# Interface mutations in a minibinder against a mitochondrial translocase subunit

The target is a mitochondrial import inner membrane translocase subunit from Sordariomycetes fungi. Its binding site spans two helical stretches and the loop between them.

Target sequence: MADDSASIKRAVIQQIQTEAQVANARTLIEKLQGSCFTSCVPTPGSSLSSGESACMTNCMEKYMASWNIINATYIARIKQEQASGSLRG

Starting binder, 93 residues: SEQTVANFTIIFKQLIKELSEEDEEAGGKDKKRVEQELYALLLVIIFMVKRFVKQGLKDAAIIMLEALIEEYKEKGKTKLAKKLEKVLKEVKN

In silico complex, binder last:
Amino acid sequence: MADDSASIKRAVIQQIQTEAQVANARTLIEKLQGSCFTSCVPTPGSSLSSGESACMTNCMEKYMASWNIINATYIARIKQEQASGSLRG
Amino acid sequence: SEQTVANFTIIFKQLIKELSEEDEEAGGKDKKRVEQELYALLLVIIFMVKRFVKQGLKDAAIIMLEALIEEYKEKGKTKLAKKLEKVLKEVKN
């Protein structure tokens, strides 16, 4: 009973973090699917050739490297703002 | 983290549903495009599973695979589900 306010604040902060992570994940998936497939498989058949699969893997690796850098920077900024309390506004 | 895997699972399930519904409605050349997009999504799923396993999130990746396999089966995408079942066996080894 006495801890309800603190628990509610923790839940709200966690919800905001979760929503941001889901949006970032959706963006990444859409980029991988749209950009890599269009580039690597211009004439799709019933299956991918080994060349097309290698192209997809390389494309996705490059996007993941960029996404990891952006995501790490974004998470670090969120943590800094949480410590300052700015996300509470 | 395990929450990250859960978030990806939610998005993958939604995309499987949306593309499968579009596939049921598509005809002609749109049908071929949608089928290709479903296959591209499968490749993204497999790619992300392998990365999660390398990051030490094997148990979470198994839960994701099982959920996505069921989603593909519910949408009648049996060939795609079988491809994920193969990945699931490889991960469990």

The target's helices present hydrophobic side chains, including Ile29, Leu32, Phe37, Met56, Met60 and Met64, alongside polar Gln21, Arg26 and Gln33. Its loop contributes Pro44 through Leu48. The binder, which carries all the mutations, meets this surface with its first two helices. All structures and binding outcomes are computed, and none has been tested experimentally.

## Gln36 to leucine, Leu43 to tyrosine

Mutating glutamine 36 to leucine and leucine 43 to tyrosine yields a candidate predicted to grip the target about as firmly as the starting design. On the binder's second helix, Leu36 keeps target Pro44 but loses Phe37, while the larger Tyr43 adds target Ser53 and Met60. Gain and loss may offset each other, and the starting design stays.

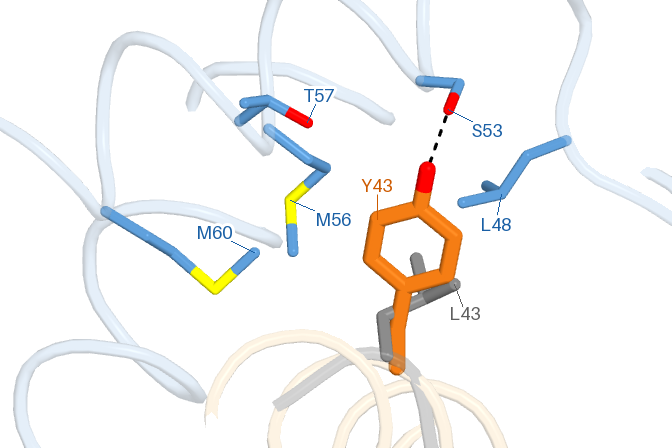
Leucine 43 to tyrosine, with the old side chain gray, the new one orange, and target residues including Leu48, Ser53 and Met60 blue. Throughout, dashed lines are the polar contacts of just the one model drawn; the discussion ignores those that don't recur across predictions.

## Gln3 to tyrosine, Phe12 to threonine

With glutamine 3 changed to tyrosine and phenylalanine 12 to threonine, the candidate is expected to bind worse and is dropped. It cannot be placed reliably on the target. In the first helix, Gln3 only grazes target Thr18 and Gln21, whereas Phe12 rests against target Ile29, a hydrophobic contact that small, polar threonine may fail to replace.

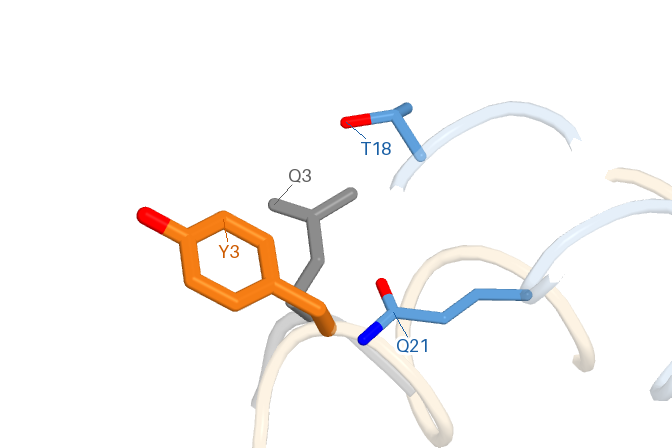
Glutamine 3 to tyrosine, beside target Thr18 and Gln21.

## Gln3 to methionine, Gln36 to phenylalanine

When glutamine 3 is mutated to methionine and glutamine 36 to phenylalanine, predicted binding holds steady. Binder Met3 remains peripheral, while Phe36 keeps target Phe37 and Pro44 and spreads along the loop to Leu48. The wider contact brings no evident benefit, and neither mutation is kept.

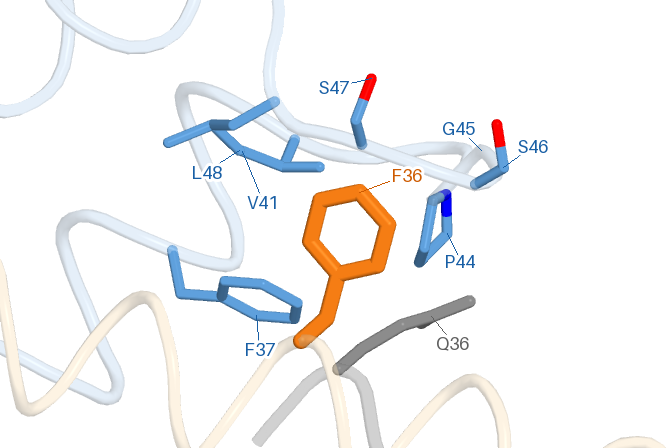
Glutamine 36 to phenylalanine, with target Phe37, Val41 and Pro44 through Leu48.

## Phe8 to histidine, Gln36 to alanine

Changing phenylalanine 8 to histidine and glutamine 36 to alanine is predicted to enhance affinity. His8 retains target Ala25 and Ile29 but gives up Leu28 and Trp67, and Ala36 touches only target Phe37. Binder Arg33 and Glu35 now reach the target loop, perhaps because alanine leaves room, although a hydrogen bond to target Gln21 and a salt bridge to target Arg26 disappear. Neither mutation can be credited alone, and both enter the best design so far.

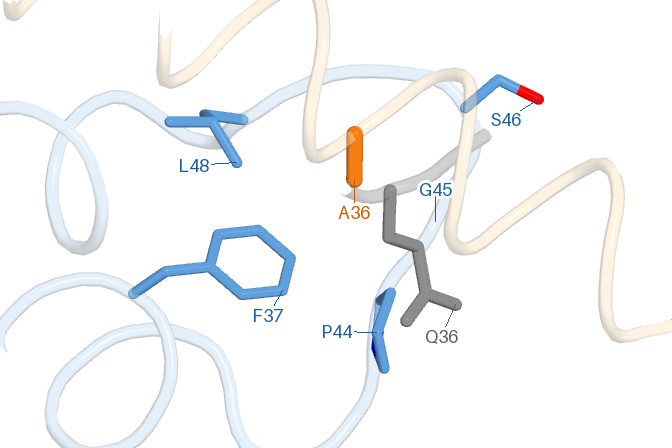
Glutamine 36 to alanine, near target Phe37, Pro44 and Ser46.

## Ala36 to phenylalanine, Ala40 to glutamine

Mutating alanine 36 to phenylalanine and alanine 40 to glutamine gives a far weaker predicted grip than the best design so far. Both alanines lie against target Phe37, and their replacements leave no dependable model of the complex. Larger side chains may crowd that ring, and the alanines stay.

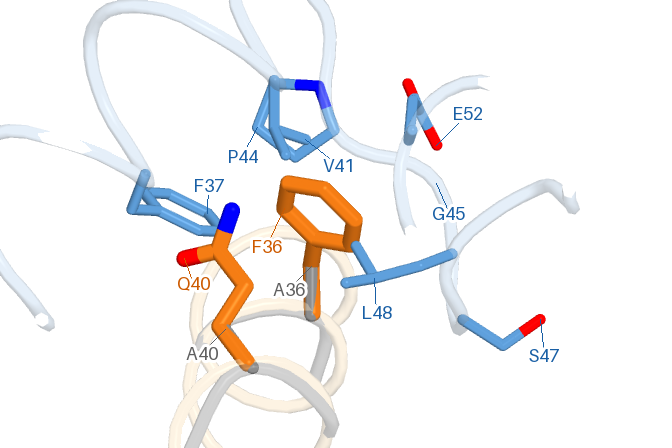
Alanine 36 to phenylalanine and alanine 40 to glutamine, overlaid on the earlier pose near target Phe37, Pro44 and Leu48.

## Asn7 to histidine, Met48 to glycine

With asparagine 7 changed to histidine and methionine 48 to glycine, the candidate is expected to bind far worse and is set aside. The binder sits differently, with His7 hydrogen-bonding to target Gln21 but losing Val22. Met48 lightly touches target Leu28, Leu32 and Met64, whereas Gly48 merely brushes target Ile70. Glycine offers that hydrophobic patch no side chain and may also destabilize the binder's helix.

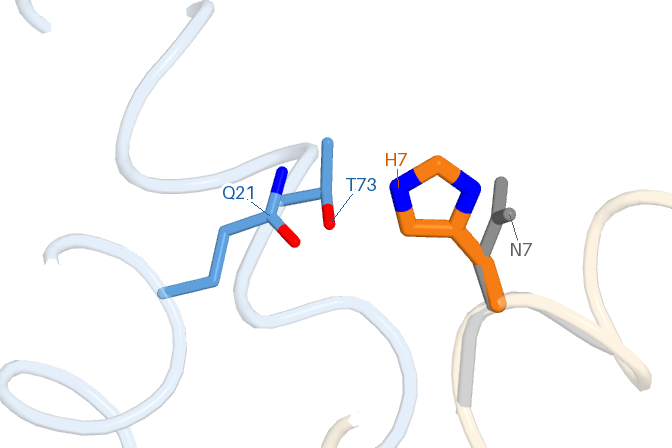
Asparagine 7 to histidine, with the old binder overlaid on the new pose near target Gln21 and Thr73.

## Ile11 to valine, Met48 to phenylalanine

When isoleucine 11 is mutated to valine and methionine 48 to phenylalanine, modeled binding improves. Val11 releases target Val22 but keeps Ala25, Arg26 and Ile29. Phe48 settles against target Leu28 and Leu32, and binder Glu18 regains its salt bridge with target Arg26. The rigid ring may fill the hydrophobic patch better than flexible methionine, though its effect is not isolated. Both mutations carry forward.

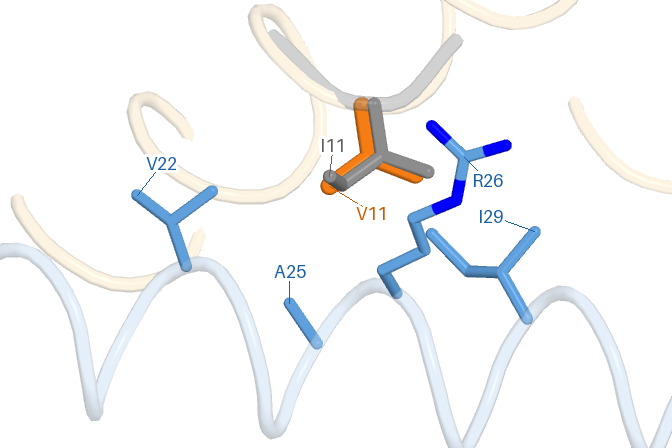
Isoleucine 11 to valine, among target Val22, Ala25, Arg26 and Ile29.

## Ile10 to valine, Val44 to glutamate

Changing isoleucine 10 to valine and valine 44 to glutamate sharply reduces predicted affinity, so neither is kept. Beforehand, Ile10 contacts target Val22, and Val44 contacts target Gln33 and Met60; afterward, the binder's placement is uncertain. A likely cause is the cost of burying a negative charge in largely nonpolar surroundings.

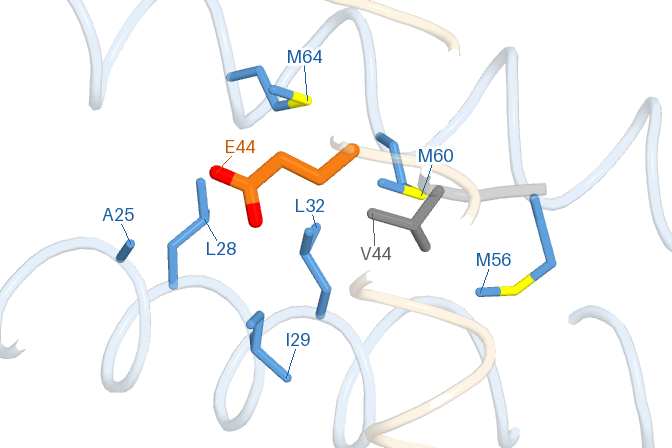
Valine 44 to glutamate, with target Ile29, Leu32, Met56 and Met60.

## His8 to leucine, Ala36 to valine

Mutating histidine 8 to leucine and alanine 36 to valine yields a candidate predicted to hold the target far less firmly. Leu8 preserves the contact with target Ile29, and Val36 adds target Pro44 and Leu48. However, binder Lys32 and Glu35 lose the target loop, and binder Asn7 loses target Gln21. These losses may contribute, but do not clearly explain so large a decline. The pair is dropped.

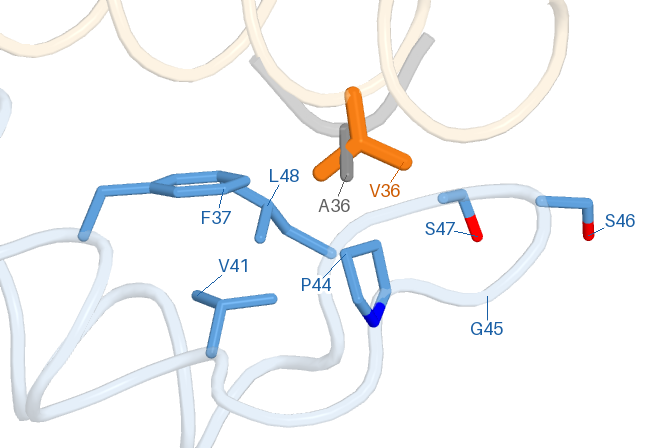
Alanine 36 to valine, beside target Phe37, Pro44 and Leu48.

## Ala40 to tryptophan, Leu43 to isoleucine

With alanine 40 changed to tryptophan and leucine 43 to isoleucine, the candidate is expected to bind worse and is not retained. Trp40 extends beyond target Phe37 to Gln33 and Pro44, while Ile43 trades target Ser53 and Met56 for Leu48. Binder Leu41 also loses target Gln33. Together with the earlier glutamine variant, this suggests limited room at binder position 40.

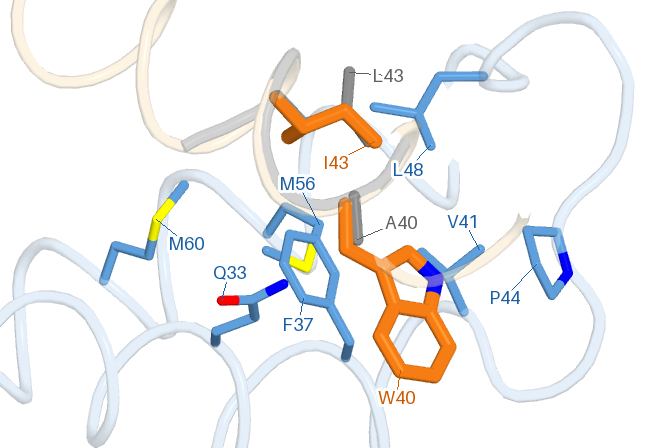
Alanine 40 to tryptophan and leucine 43 to isoleucine, with the old binder overlaid on the new pose near target Phe37, Leu48 and Met56.

## Ile10 to leucine, Phe48 to tryptophan

When isoleucine 10 is mutated to leucine and phenylalanine 48 to tryptophan, computed binding stays about level. Leu10 loosens its contact with target Val22, while Trp48 keeps target Leu28 and Leu32 and adds Met64. The patch appears to accommodate a larger aromatic ring, but the best design so far is unchanged.

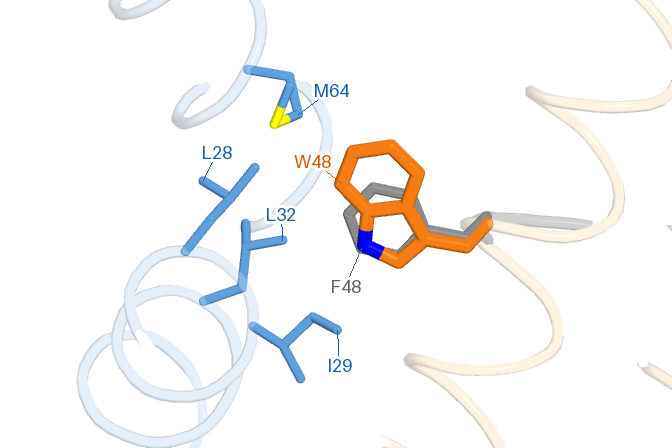
Phenylalanine 48 to tryptophan, with target Leu28, Ile29, Leu32 and Met64.

## Ser20 to alanine, Tyr39 to aspartate

Changing serine 20 to alanine and tyrosine 39 to aspartate is roughly neutral for predicted affinity. Binder position 20 makes no lasting target contact in either form. Like tyrosine, Asp39 lies against target Ser47 and Leu48, and it adds a hydrogen bond to the latter's backbone that may compensate for the missing ring. Neither mutation is adopted.

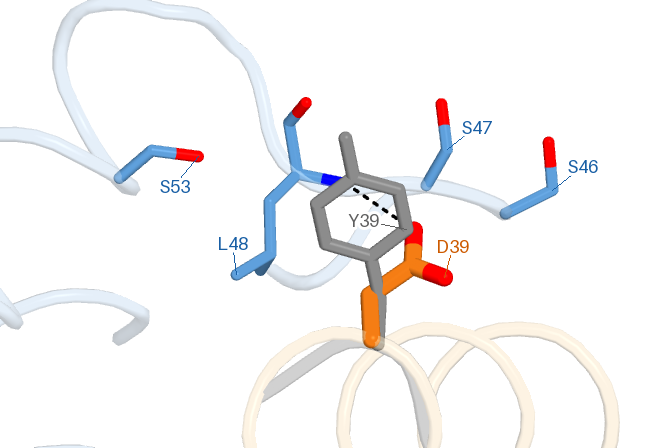
Tyrosine 39 to aspartate, beside target Ser46, Ser47, Leu48 and Ser53.

## Glu35 to aspartate, Leu43 to phenylalanine

Mutating glutamate 35 to aspartate and leucine 43 to phenylalanine weakens the predicted grip, and the pair is discarded. Asp35 still meets target Ser46, while Phe43 keeps target Ser53 and exchanges Met56 for Leu48. Because tyrosine is tolerated here in an earlier candidate, ring size alone is an unconvincing explanation.

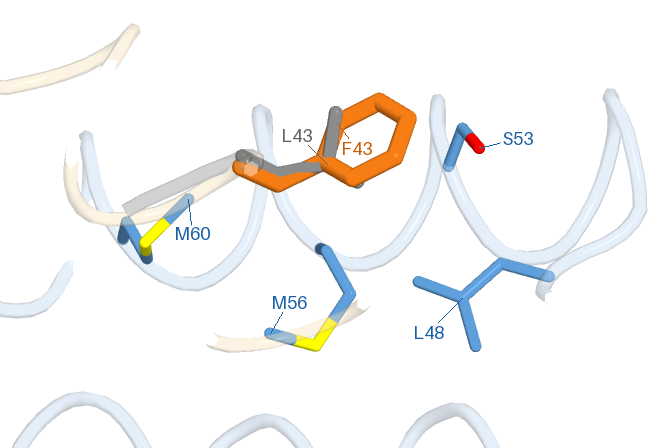
Leucine 43 to phenylalanine, among target Leu48, Ser53, Met56 and Met60.

## Glu35 to glutamine, Leu41 to glutamine

With glutamate 35 and leucine 41 both changed to glutamine, the candidate is expected to bind better and becomes the best design so far. The two positions keep their respective target partners, Ser46 and Gln33. Binder Leu43 gains target Leu48, while binder Glu37 loses a backbone hydrogen bond with target Gln33. Neutral amides may suit these polar neighbors, but the contacts do not settle which mutation helps.

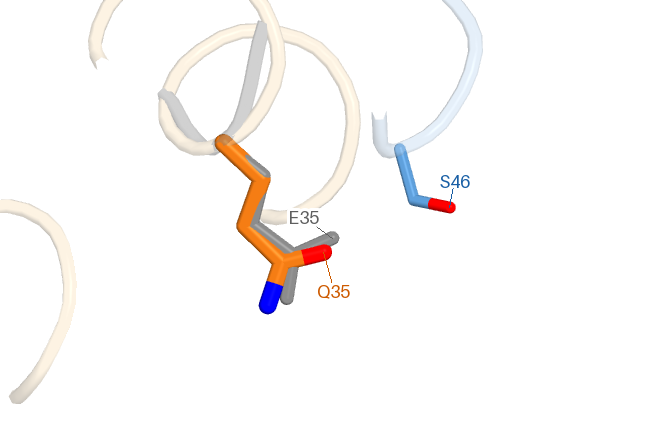
Glutamate 35 to glutamine, beside target Ser46.

## Leu15 to tyrosine, Phe48 to leucine

When leucine 15 is mutated to tyrosine and phenylalanine 48 to leucine, predicted binding declines. Tyr15 makes fuller contact with target Ile29, and binder Leu48 still reaches target Leu32. However, binder Phe47 loses that same leucine, and binder Asn7 loses its hydrogen bond to target Gln21. The result fits an aromatic preference at binder position 48, and neither mutation is kept.

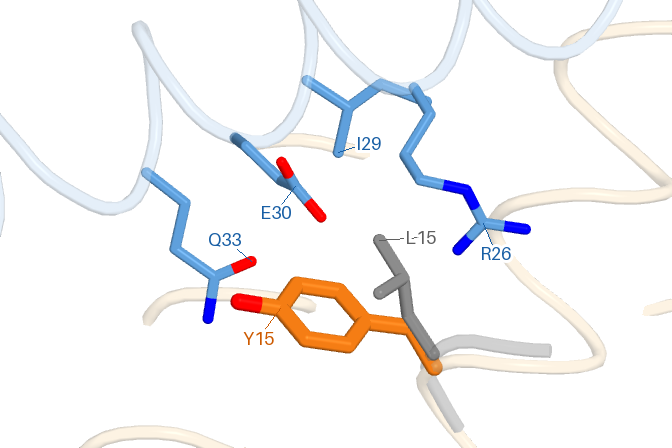
Leucine 15 to tyrosine, near target Arg26, Ile29, Glu30 and Gln33.

## Val11 to methionine, Glu18 to phenylalanine

Changing valine 11 to methionine and glutamate 18 to phenylalanine greatly lowers predicted affinity, and the pair is dropped. No trustworthy bound arrangement emerges. Phenylalanine cannot reproduce the salt bridge from Glu18 to target Arg26, and methionine may be too long for valine's place against target Ala25, Arg26 and Ile29.

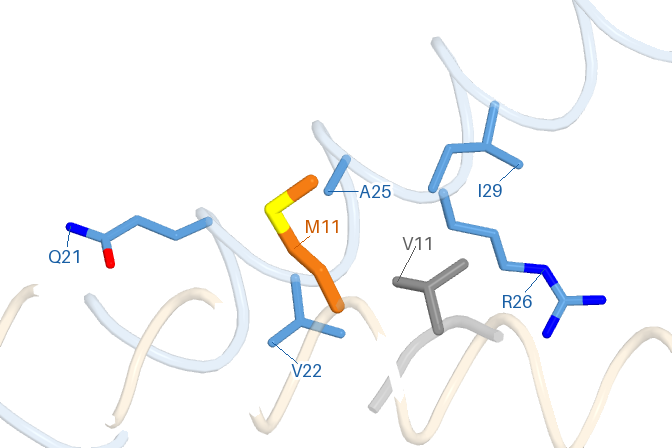
Valine 11 to methionine, overlaid on the earlier pose near target Ala25, Arg26 and Ile29.

## Tyr39 to leucine, Arg51 to tyrosine

Mutating tyrosine 39 to leucine and arginine 51 to tyrosine yields a candidate predicted to grip far less firmly. Leu39 retains target Ser47 and Leu48, and Tyr51 reaches target Ile75 as well as Met64. The binder shifts, however, with Asn7 losing its hold on target Gln21 and Val22, and His8 leaving target Ile29. This disruption along the first helix may outweigh the added packing. Neither mutation is retained.

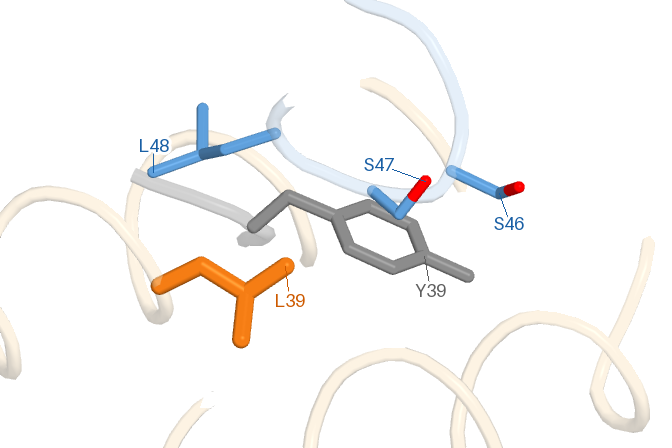
Tyrosine 39 to leucine, beside target Ser46, Ser47 and Leu48.

## The resulting design

The best design overall combines phenylalanine 8 to histidine, isoleucine 11 to valine, glutamate 35 to glutamine, glutamine 36 to alanine, leucine 41 to glutamine and methionine 48 to phenylalanine. It is predicted to bind far better than the starting design, with a confidently modeled interface.

Final sequence: SEQTVANHTIVFKQLIKELSEEDEEAGGKDKKRVQAELYAQLLVIIFFVKRFVKQGLKDAAIIMLEALIEEYKEKGKTKLAKKLEKVLKEVKN

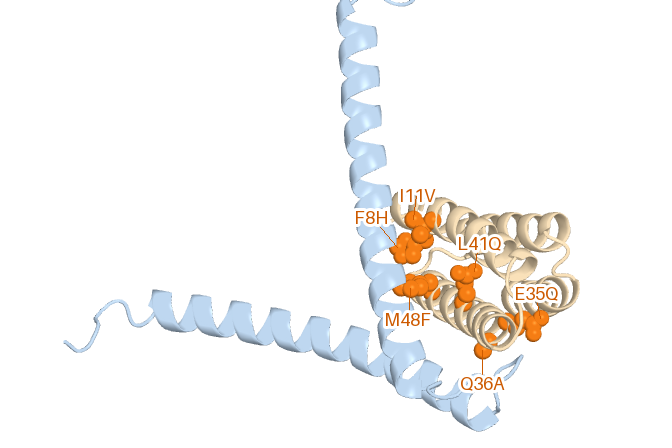
The final complex, with the target pale blue, the binder pale orange and side chains that differ from the start as orange spheres.

## What the predictions favor

On the binder's second helix, the predictions favor a hydrophobic center, with Leu43, Val44 and Phe47 covering target Met56, Met60 and Met64, and an aromatic ring at position 48 against target Leu32. Alanines at binder positions 36 and 40 suit target Phe37. Around them, neutral polar Gln35 and Gln41 meet target Ser46 and Gln33, while position 39 accepts tyrosine or aspartate against the target loop.

On the first helix, the favored arrangement places His8, compact Val11 and aromatic Phe12 around target Ile29. Binder Asn7 hydrogen-bonds to target Gln21, and binder Gln14 and Glu18 hold target Arg26 through a hydrogen bond and a salt bridge.

Because the mutations come in pairs, each preference remains an inference. The predictions argue against bulk at binder position 40, negative charge at 44, glycine at 48, and removal of the ring at 12 or the acid at 18. They also disfavor added local packing that comes at the expense of contacts elsewhere along the two helices.